Substitutions in a minibinder against a molybdenum cofactor synthesis domain protein

The starting design is an 85-residue minibinder that lays two helices across a molybdenum cofactor synthesis domain protein from Cellulosilyticum.

Target sequence: MGKNKAKKKEKEERKVFTAGIITTSDGLASGKEEDESGHLLDFMLKDRGFEIKYYIVIPDEIDRIQEALVMLCDDLKVDLVLTTGGVGFRKRDITPEATQGVLDKEVPGISEALRSYHLQYNSRTMLSRGVSGIRRNTLIINLPGDVKGVRSSFESIIDTIYEGLEIMATD

Starting binder: MREYYRRRREEARRQFEEQVERFQEALRESKREEAREAGGDVGEDAEVEYSEADRRIIRFFLRDAEEYLKGRLDFLDEAEEEAEQ

Backbone model:
């Protein structure tokens, strides 16, 4: 009897997770190149059954990044936001600060796992500053800006992130 | 003829239109869900009433999407001019 209620409740609360994608890059925002990383994220998320409600390319400006994050979390109420770009240590790399400014709760283990994975291949990962956390009912994760980094990051965490989204949906 | 650059501009405009359509549908559905949660009998085709906050969000999205499209088109124009030299 309890098992049937749990299965029905789980089924009713979440069948398809929704996502938003934000690419932060002055260079990409100027239109010089296609946003390969953002397009790859769109493809990989759809392949995993996500519905993508929002995709945008914006310059490395803290107010623009925070506006997009708040809209995705508070107004569109997506389950997952993936950002790509702006996680290095250069002056204009401010996606982690923009993200931290809108989080209710940090989930540092996600970003620690990403850095731990990439350190095996590139010691410059020590300089990466991506963060992860929760705003309202939305999980936000900063990813690297390059295509190879995006693919390997996504592949390394997506199964666990999916489990996390299921936990959040029943909380 | 610079058919390559024409096709690239057409693709950039199509991507922009798709972004706008995707956003507008997402916002409409979000507003319908809010109305259903408030106890309304809201159909799938129901007209959506936008608040001032909703209109501000639309303006922010369009600003960002239009700026990106303009950058793409400006870059392609410059690239075509360089290729013709």
């Amino acid at each position: 009897m309890g098992k049937n209620k749990a299965k029905k409740k789980e089924k009713e609360e979440r069948k398809v997770f929704t996502a938003g994608i934000i690419t932060t890059s002055d260079g990409l925002a100027s239109g010089k190149e296609e946003d390969e990383s953002g397009h790859l994220l769109d493809f990989m998320l759809k392949d995993r059954g996500f519905e993508i409600k929002y995709y945008i390319v914006i310059p490395d400006e803290i107010d623009r990044i925070q506006e997009a994050l708040v809209m995705l979390c508070d107004d569109l109420k997506v389950d997952l936001v993936l950002t790509t770009g702006g996680v290095g240590f250069r002056k204009r790399d401010i996606t982690p600060e923009a993200t931290q400014g809108v989080l209710d709760k940090e989930v540092p283990g996600i970003s620690e796992a990403l850095r731990s994975y990439h350190l095996q291949y590139n010691s410059r990962t020590m300089l990466s500053r991506g963060v992860s956390g929760i705003r309202r009912n939305t999980l936000i994760i900063n990813l690297p800006g390059d295509v190879k980094g995006v693919r390997s990051s996504f592949e390394s965490i997506i199964d666990t992130i999916y489990e996390g989204l299921e936990i959040m949906a029943t909380d | 003829m610079r058919e390559y650059y024409r096709r690239r501009r057409e693709e950039a405009r199509r991507q922009f239109e798709e972004q706008v359509e995707r956003f507008q549908e997402a916002l409409r559905e979000s507003k319908r869900e809010e109305a259903r949660e408030a106890g309304g009998d809201v159909g799938e085709d129901a007209e959506v009433e936008y608040s001032e906050a909703d209109r501000r969000i639309i303006r922010f999205f369009l600003r960002d999407a239009e700026e990106y499209l303009k950058g793409r088109l400006d870059f392609l124009d410059e690239a075509e001019e360089e290729a013709e030299q």

On the binder's first helix, Q19 hydrogen-bonds to a target strand, while F23, A26 and L27 cover target K53, Y54, M71 and L76. The second helix runs from target M71, past R64, to the loop at G31 and K32. Nothing here is measured: all structures and binding effects are computed. Each variant is made from the best design so far, called the template.

The first variant changes Q to L at position 15, L to N at 27 and G to S at 71. Binder L27 rests on target L76, Q15 grazes target H39, and G71 grazes target S30 and G31. The predicted effect on binding is strongly unfavorable. No reliable pose emerges, perhaps partly because polar asparagine is a poor partner for leucine.

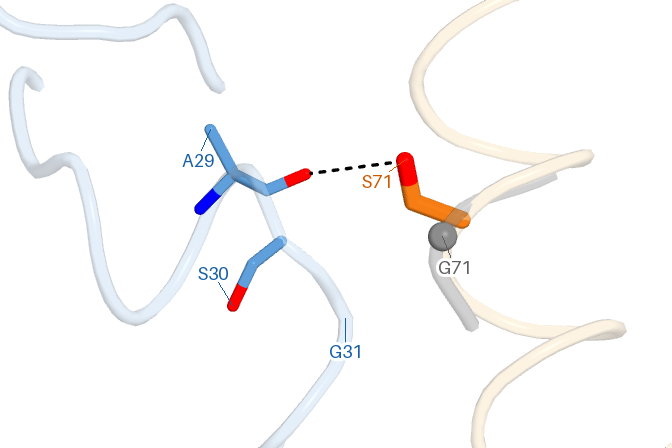
G to S at position 71 near target A29, S30 and G31, with the old residue gray, the new orange and the target blue. These views use one predicted model apiece and draw its polar contacts as dashes; the description keeps to bonds found in a majority of the models.

Next come F to E at position 61, R to E at 63 and F to R at 75. Binder F61 covers target Y54 and I56, R63 pairs with target E67, and F75 lies on target G31 and K32. With these substitutions, predicted binding drops sharply. The binder has no dependable placement; lost aromatic packing and repulsion near target E67 and K32 are plausible causes.

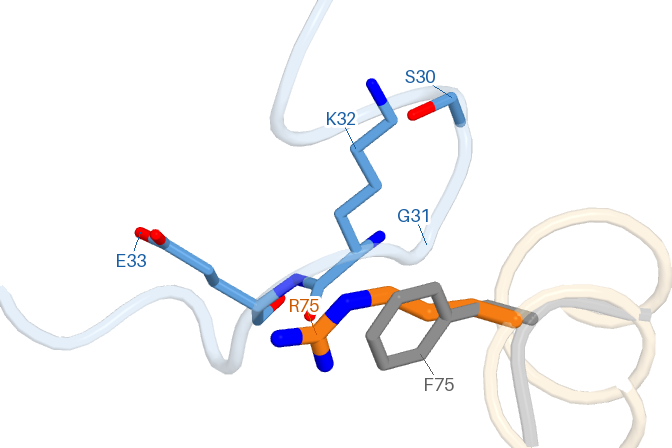
F to R at position 75, overlaid on the template's pose, beside target S30 to E33.

A to I at position 26 and L to F at 27 alter two residues touching target L76. The modelled complex is likely far looser than the template's. Its geometry is unresolved, but there may be too little room for both larger side chains.

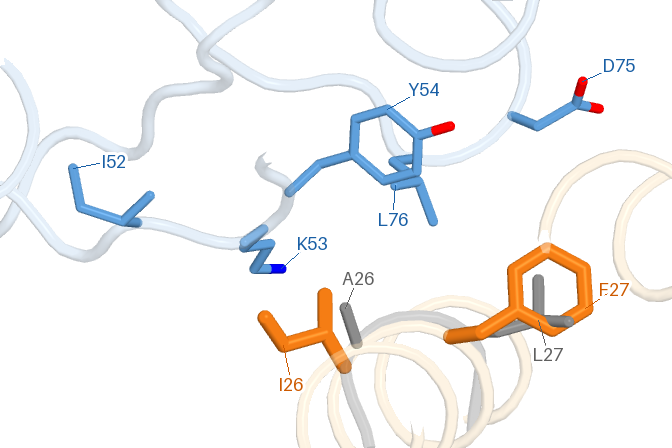
A to I at position 26 and L to F at 27, overlaid on the template's pose, near target K53 and L76.

Another variant combines R to W at position 22, A to L at 26 and F to N at 60. The original residues contact target D42, K53 and E67, respectively. The computed call is strongly unfavorable. No convincing pose results, possibly because the salt bridge to target D42 is removed or position 26 is crowded.

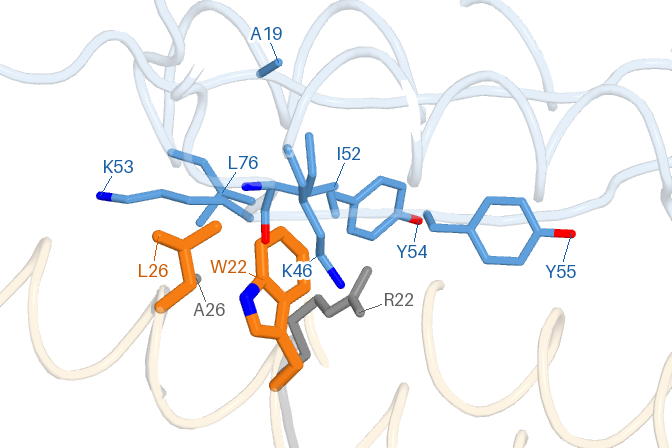
R to W at position 22 and A to L at 26, overlaid on the template's pose, near target K46, I52 and K53.

A to V at position 65 and F to K at 75 replace a faint contact with target I56 and the ring on the target loop. Expected binding falls steeply. Contacts cannot be assigned, though lysine may be repelled by target K32.

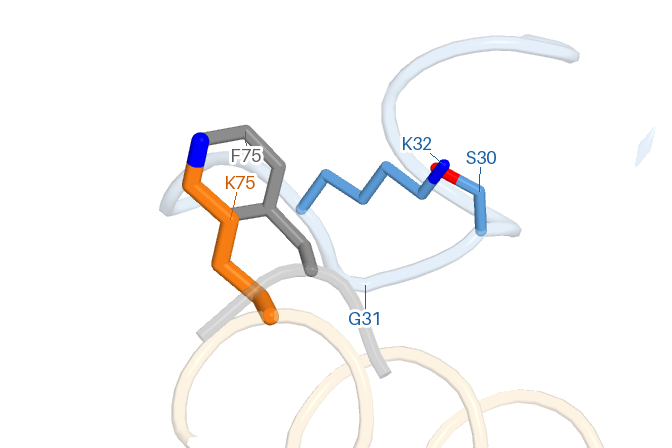
F to K at position 75 beside target S30, G31 and K32.

S to A at position 30 comes with R to E at 72. Binder S30 hydrogen-bonds to the backbone of target D75, and R72 pairs with target E34. The complex is predicted to be much looser. It has no trustworthy pose, and turning attraction to target E34 into repulsion is a likely contributor.

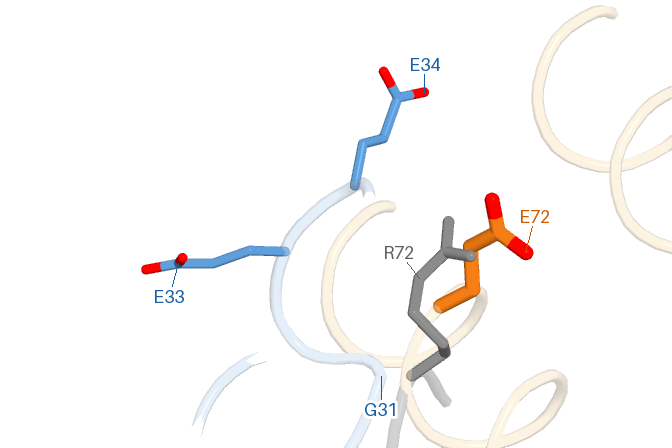
R to E at position 72 near target G31, E33 and E34.

Next are D to T at position 54 and G to A at 71. Binder D54 has no steady contact, and G71 only brushes the target. The prediction is favorable. A71 now sits against target S30 and binder K31 gains a salt bridge to target D75, although binder Y68 leaves target L28. T54 still has no steady partner. Alanine may fill a small gap and stabilize the helix, but neither substitution is tested alone. Both enter the template.

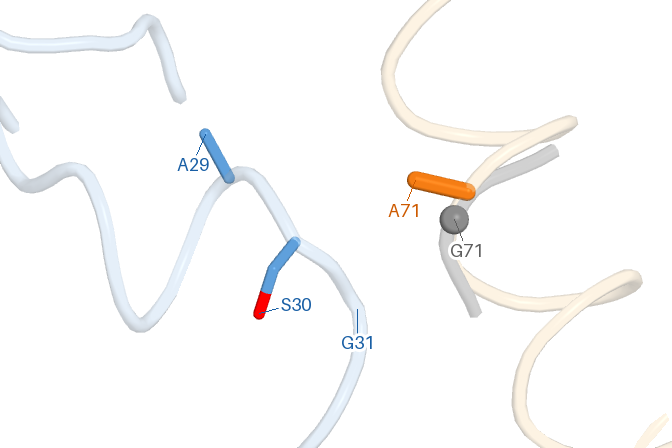
G to A at position 71 beside target A29, S30 and G31.

E to R at position 67 and A to R at 71 change the partners of target R64 and S30. Modelled binding goes down sharply. No clear pose remains; one arginine probably faces a like charge, and the other may not fit.

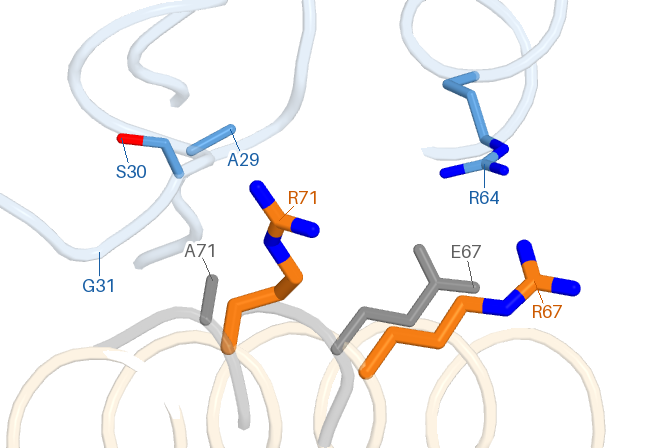
E to R at position 67 and A to R at 71 near target S30 and R64.

R to E at position 22 and A to H at 71 replace the partners of target D42 and S30. The predicted complex is far looser than the template's. Placement is uncertain, but glutamate could repel target D42 and histidine could be too bulky.

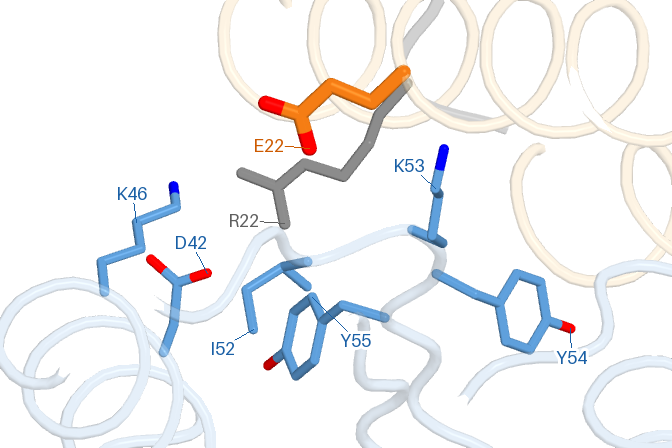
R to E at position 22 near target D42, K46 and I52.

The next variant has Q to E at position 15, S to A at 30 and F to Y at 75. Binder Q15 skims target E34 and H39, S30 touches target D75 and L76, and F75 covers the target loop. The computed call is favorable. E15 hydrogen-bonds to target H39 despite the nearby negative charge of target E34, A30 gives up the backbone hydrogen bond, and Y75 keeps the loop contacts. The new bond may outweigh those costs. All three substitutions are carried forward.

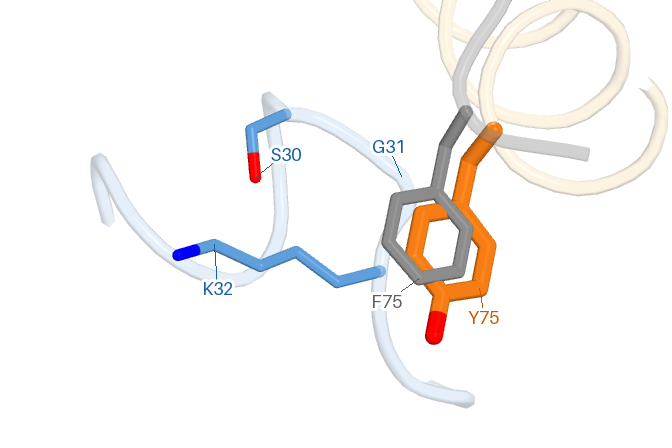
F to Y at position 75 beside target S30, G31 and K32.

A to Y at position 30, I to H at 57 and Y to E at 75 follow. Binder A30 grazes target D75, I57 meets target M71 and D75, and Y75 lies on the target loop. Predicted binding falls a long way. The pose is unresolved, with added bulk at 30 and lost packing at 57 or 75 all possible causes.

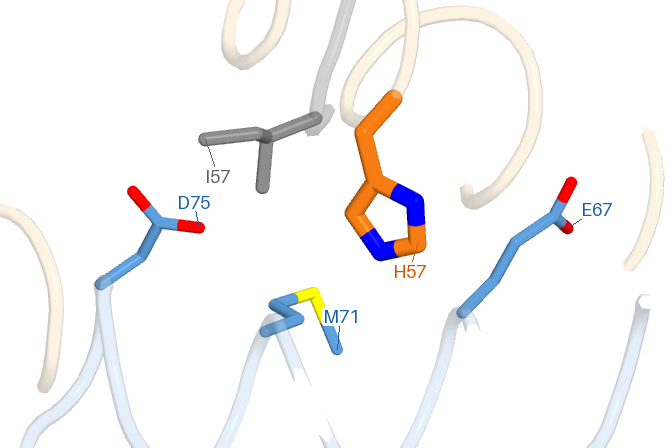
I to H at position 57, overlaid on the template's pose, near target E67, M71 and D75.

F to L at position 23 accompanies Y to F at 68. Binder F23 nestles among target Y54, M71 and L76, while Y68 touches target V57. The complex is expected to be much looser. No reliable pose shows whether the missing ring or the missing hydroxyl matters more.

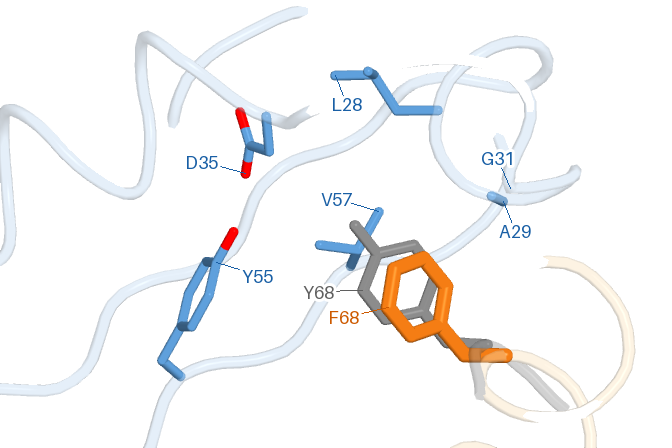
Y to F at position 68 near target A29, D35 and V57.

Q to N at position 19 and I to A at 57 shorten one residue on target Y55 and another on target M71 and D75. The predicted effect is favorable. N19 keeps the backbone hydrogen bond, and A57 still touches target M71. Target D75 now contacts binder L27 and hydrogen-bonds to binder T54, while binder A26 leaves target L76. The smaller alanine may let its neighbors settle around target D75. Both substitutions join the template.

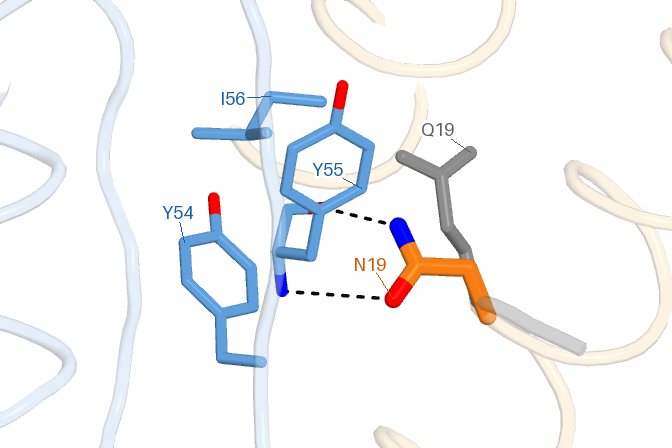
Q to N at position 19 beside target Y54, Y55 and I56.

Next come F to L at position 23, K to Y at 31 and D to L at 64. Binder F23 occupies its hydrophobic patch, while K31 and D64 pair with target D75 and R64. Computed binding drops heavily. L23 no longer reaches target M71, both salt bridges vanish, and binder T54 loses its hydrogen bond. New packing elsewhere apparently cannot compensate.

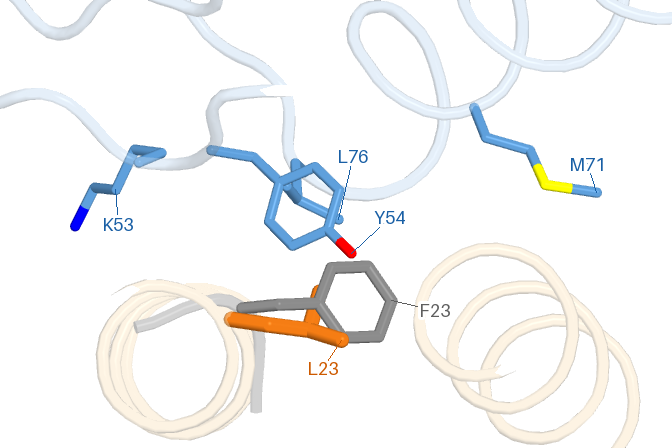
F to L at position 23 among target Y54, M71 and L76.

R to Q at position 22, E to R at 34 and Y to L at 75 alter the partners of target D42, K77 and the loop. The modelled complex is likely far looser. Q22 trades its salt bridge for a hydrogen bond to the backbone of target I52, R34 faces positive target K77, and L75 stays on the loop. Binder K31 also loses its bridge, so poorer charge pairing is a plausible cause.

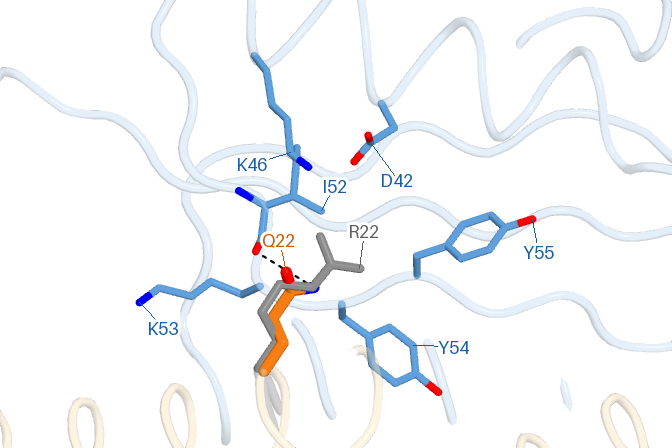
R to Q at position 22 near target D42, I52 and K53.

A to L at position 35 and F to N at 60 change a residue with no steady contact and one resting on target E67. The predicted call is neutral, and the template stays. L35 finds no partner, N60 only skims target E67, and binder K31 and E34 lose their salt bridges. The contacts do not explain why this costs so little.

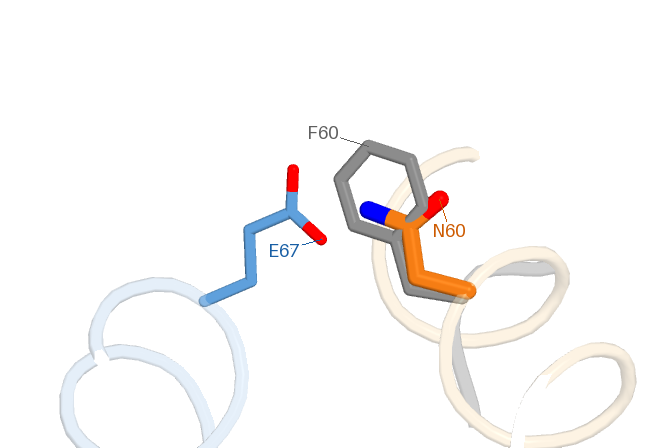
F to N at position 60 beside target E67.

F to L at position 23, F to I at 60 and Y to L at 75 replace the rings on the target's hydrophobic patch, E67 and loop. Expected binding goes down sharply. I60 and L75 keep their partners, but L23 loses target Y54, and binder A30 and K31 lose contacts too. Leucine may be too small to span the patch, though it is never tested alone.

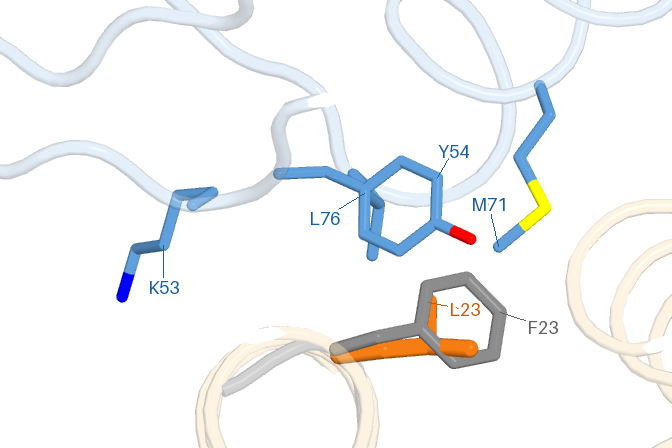
F to L at position 23 near target K53, Y54, M71 and L76.

The best design carries E15, N19, A30, T54, A57, A71 and Y75. It is predicted to bind far better than the start, with a confidently modelled interface.

Final binder: MREYYRRRREEARREFEENVERFQEALREAKREEAREAGGDVGEDAEVEYSEATRRAIRFFLRDAEEYLKARLDYLDEAEEEAEQ

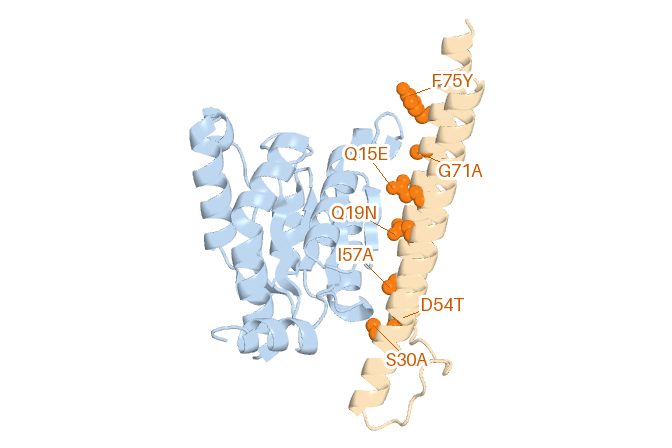
The final complex, with the target pale blue, the binder pale orange and side chains that differ from the start as orange spheres.

The predictions favor a binder with aromatic rings at F23, spanning target Y54, M71 and L76, at F61 on target Y54, at Y68 on target A29 and V57, and at position 75 on the target loop. They favor alanine at binder positions 26, 30, 57 and 71, leucine at 27, and hydrogen bonds from binder E15, N19 and T54 to target H39, the Y55 backbone and D75.

Around these, the favored charges complement the target: binder R8 and R72 with target E34, R22 with target D42, K31 with target D75, E34 with target K77, R63 with target E67, and D64 and E67 with target R64. The ring at binder position 60 appears dispensable. Because substitutions come in groups, each preference is an inference, but the predictions argue against reversing paired charges, putting bulk at the alanine sites, or removing the rings at 23 and 75.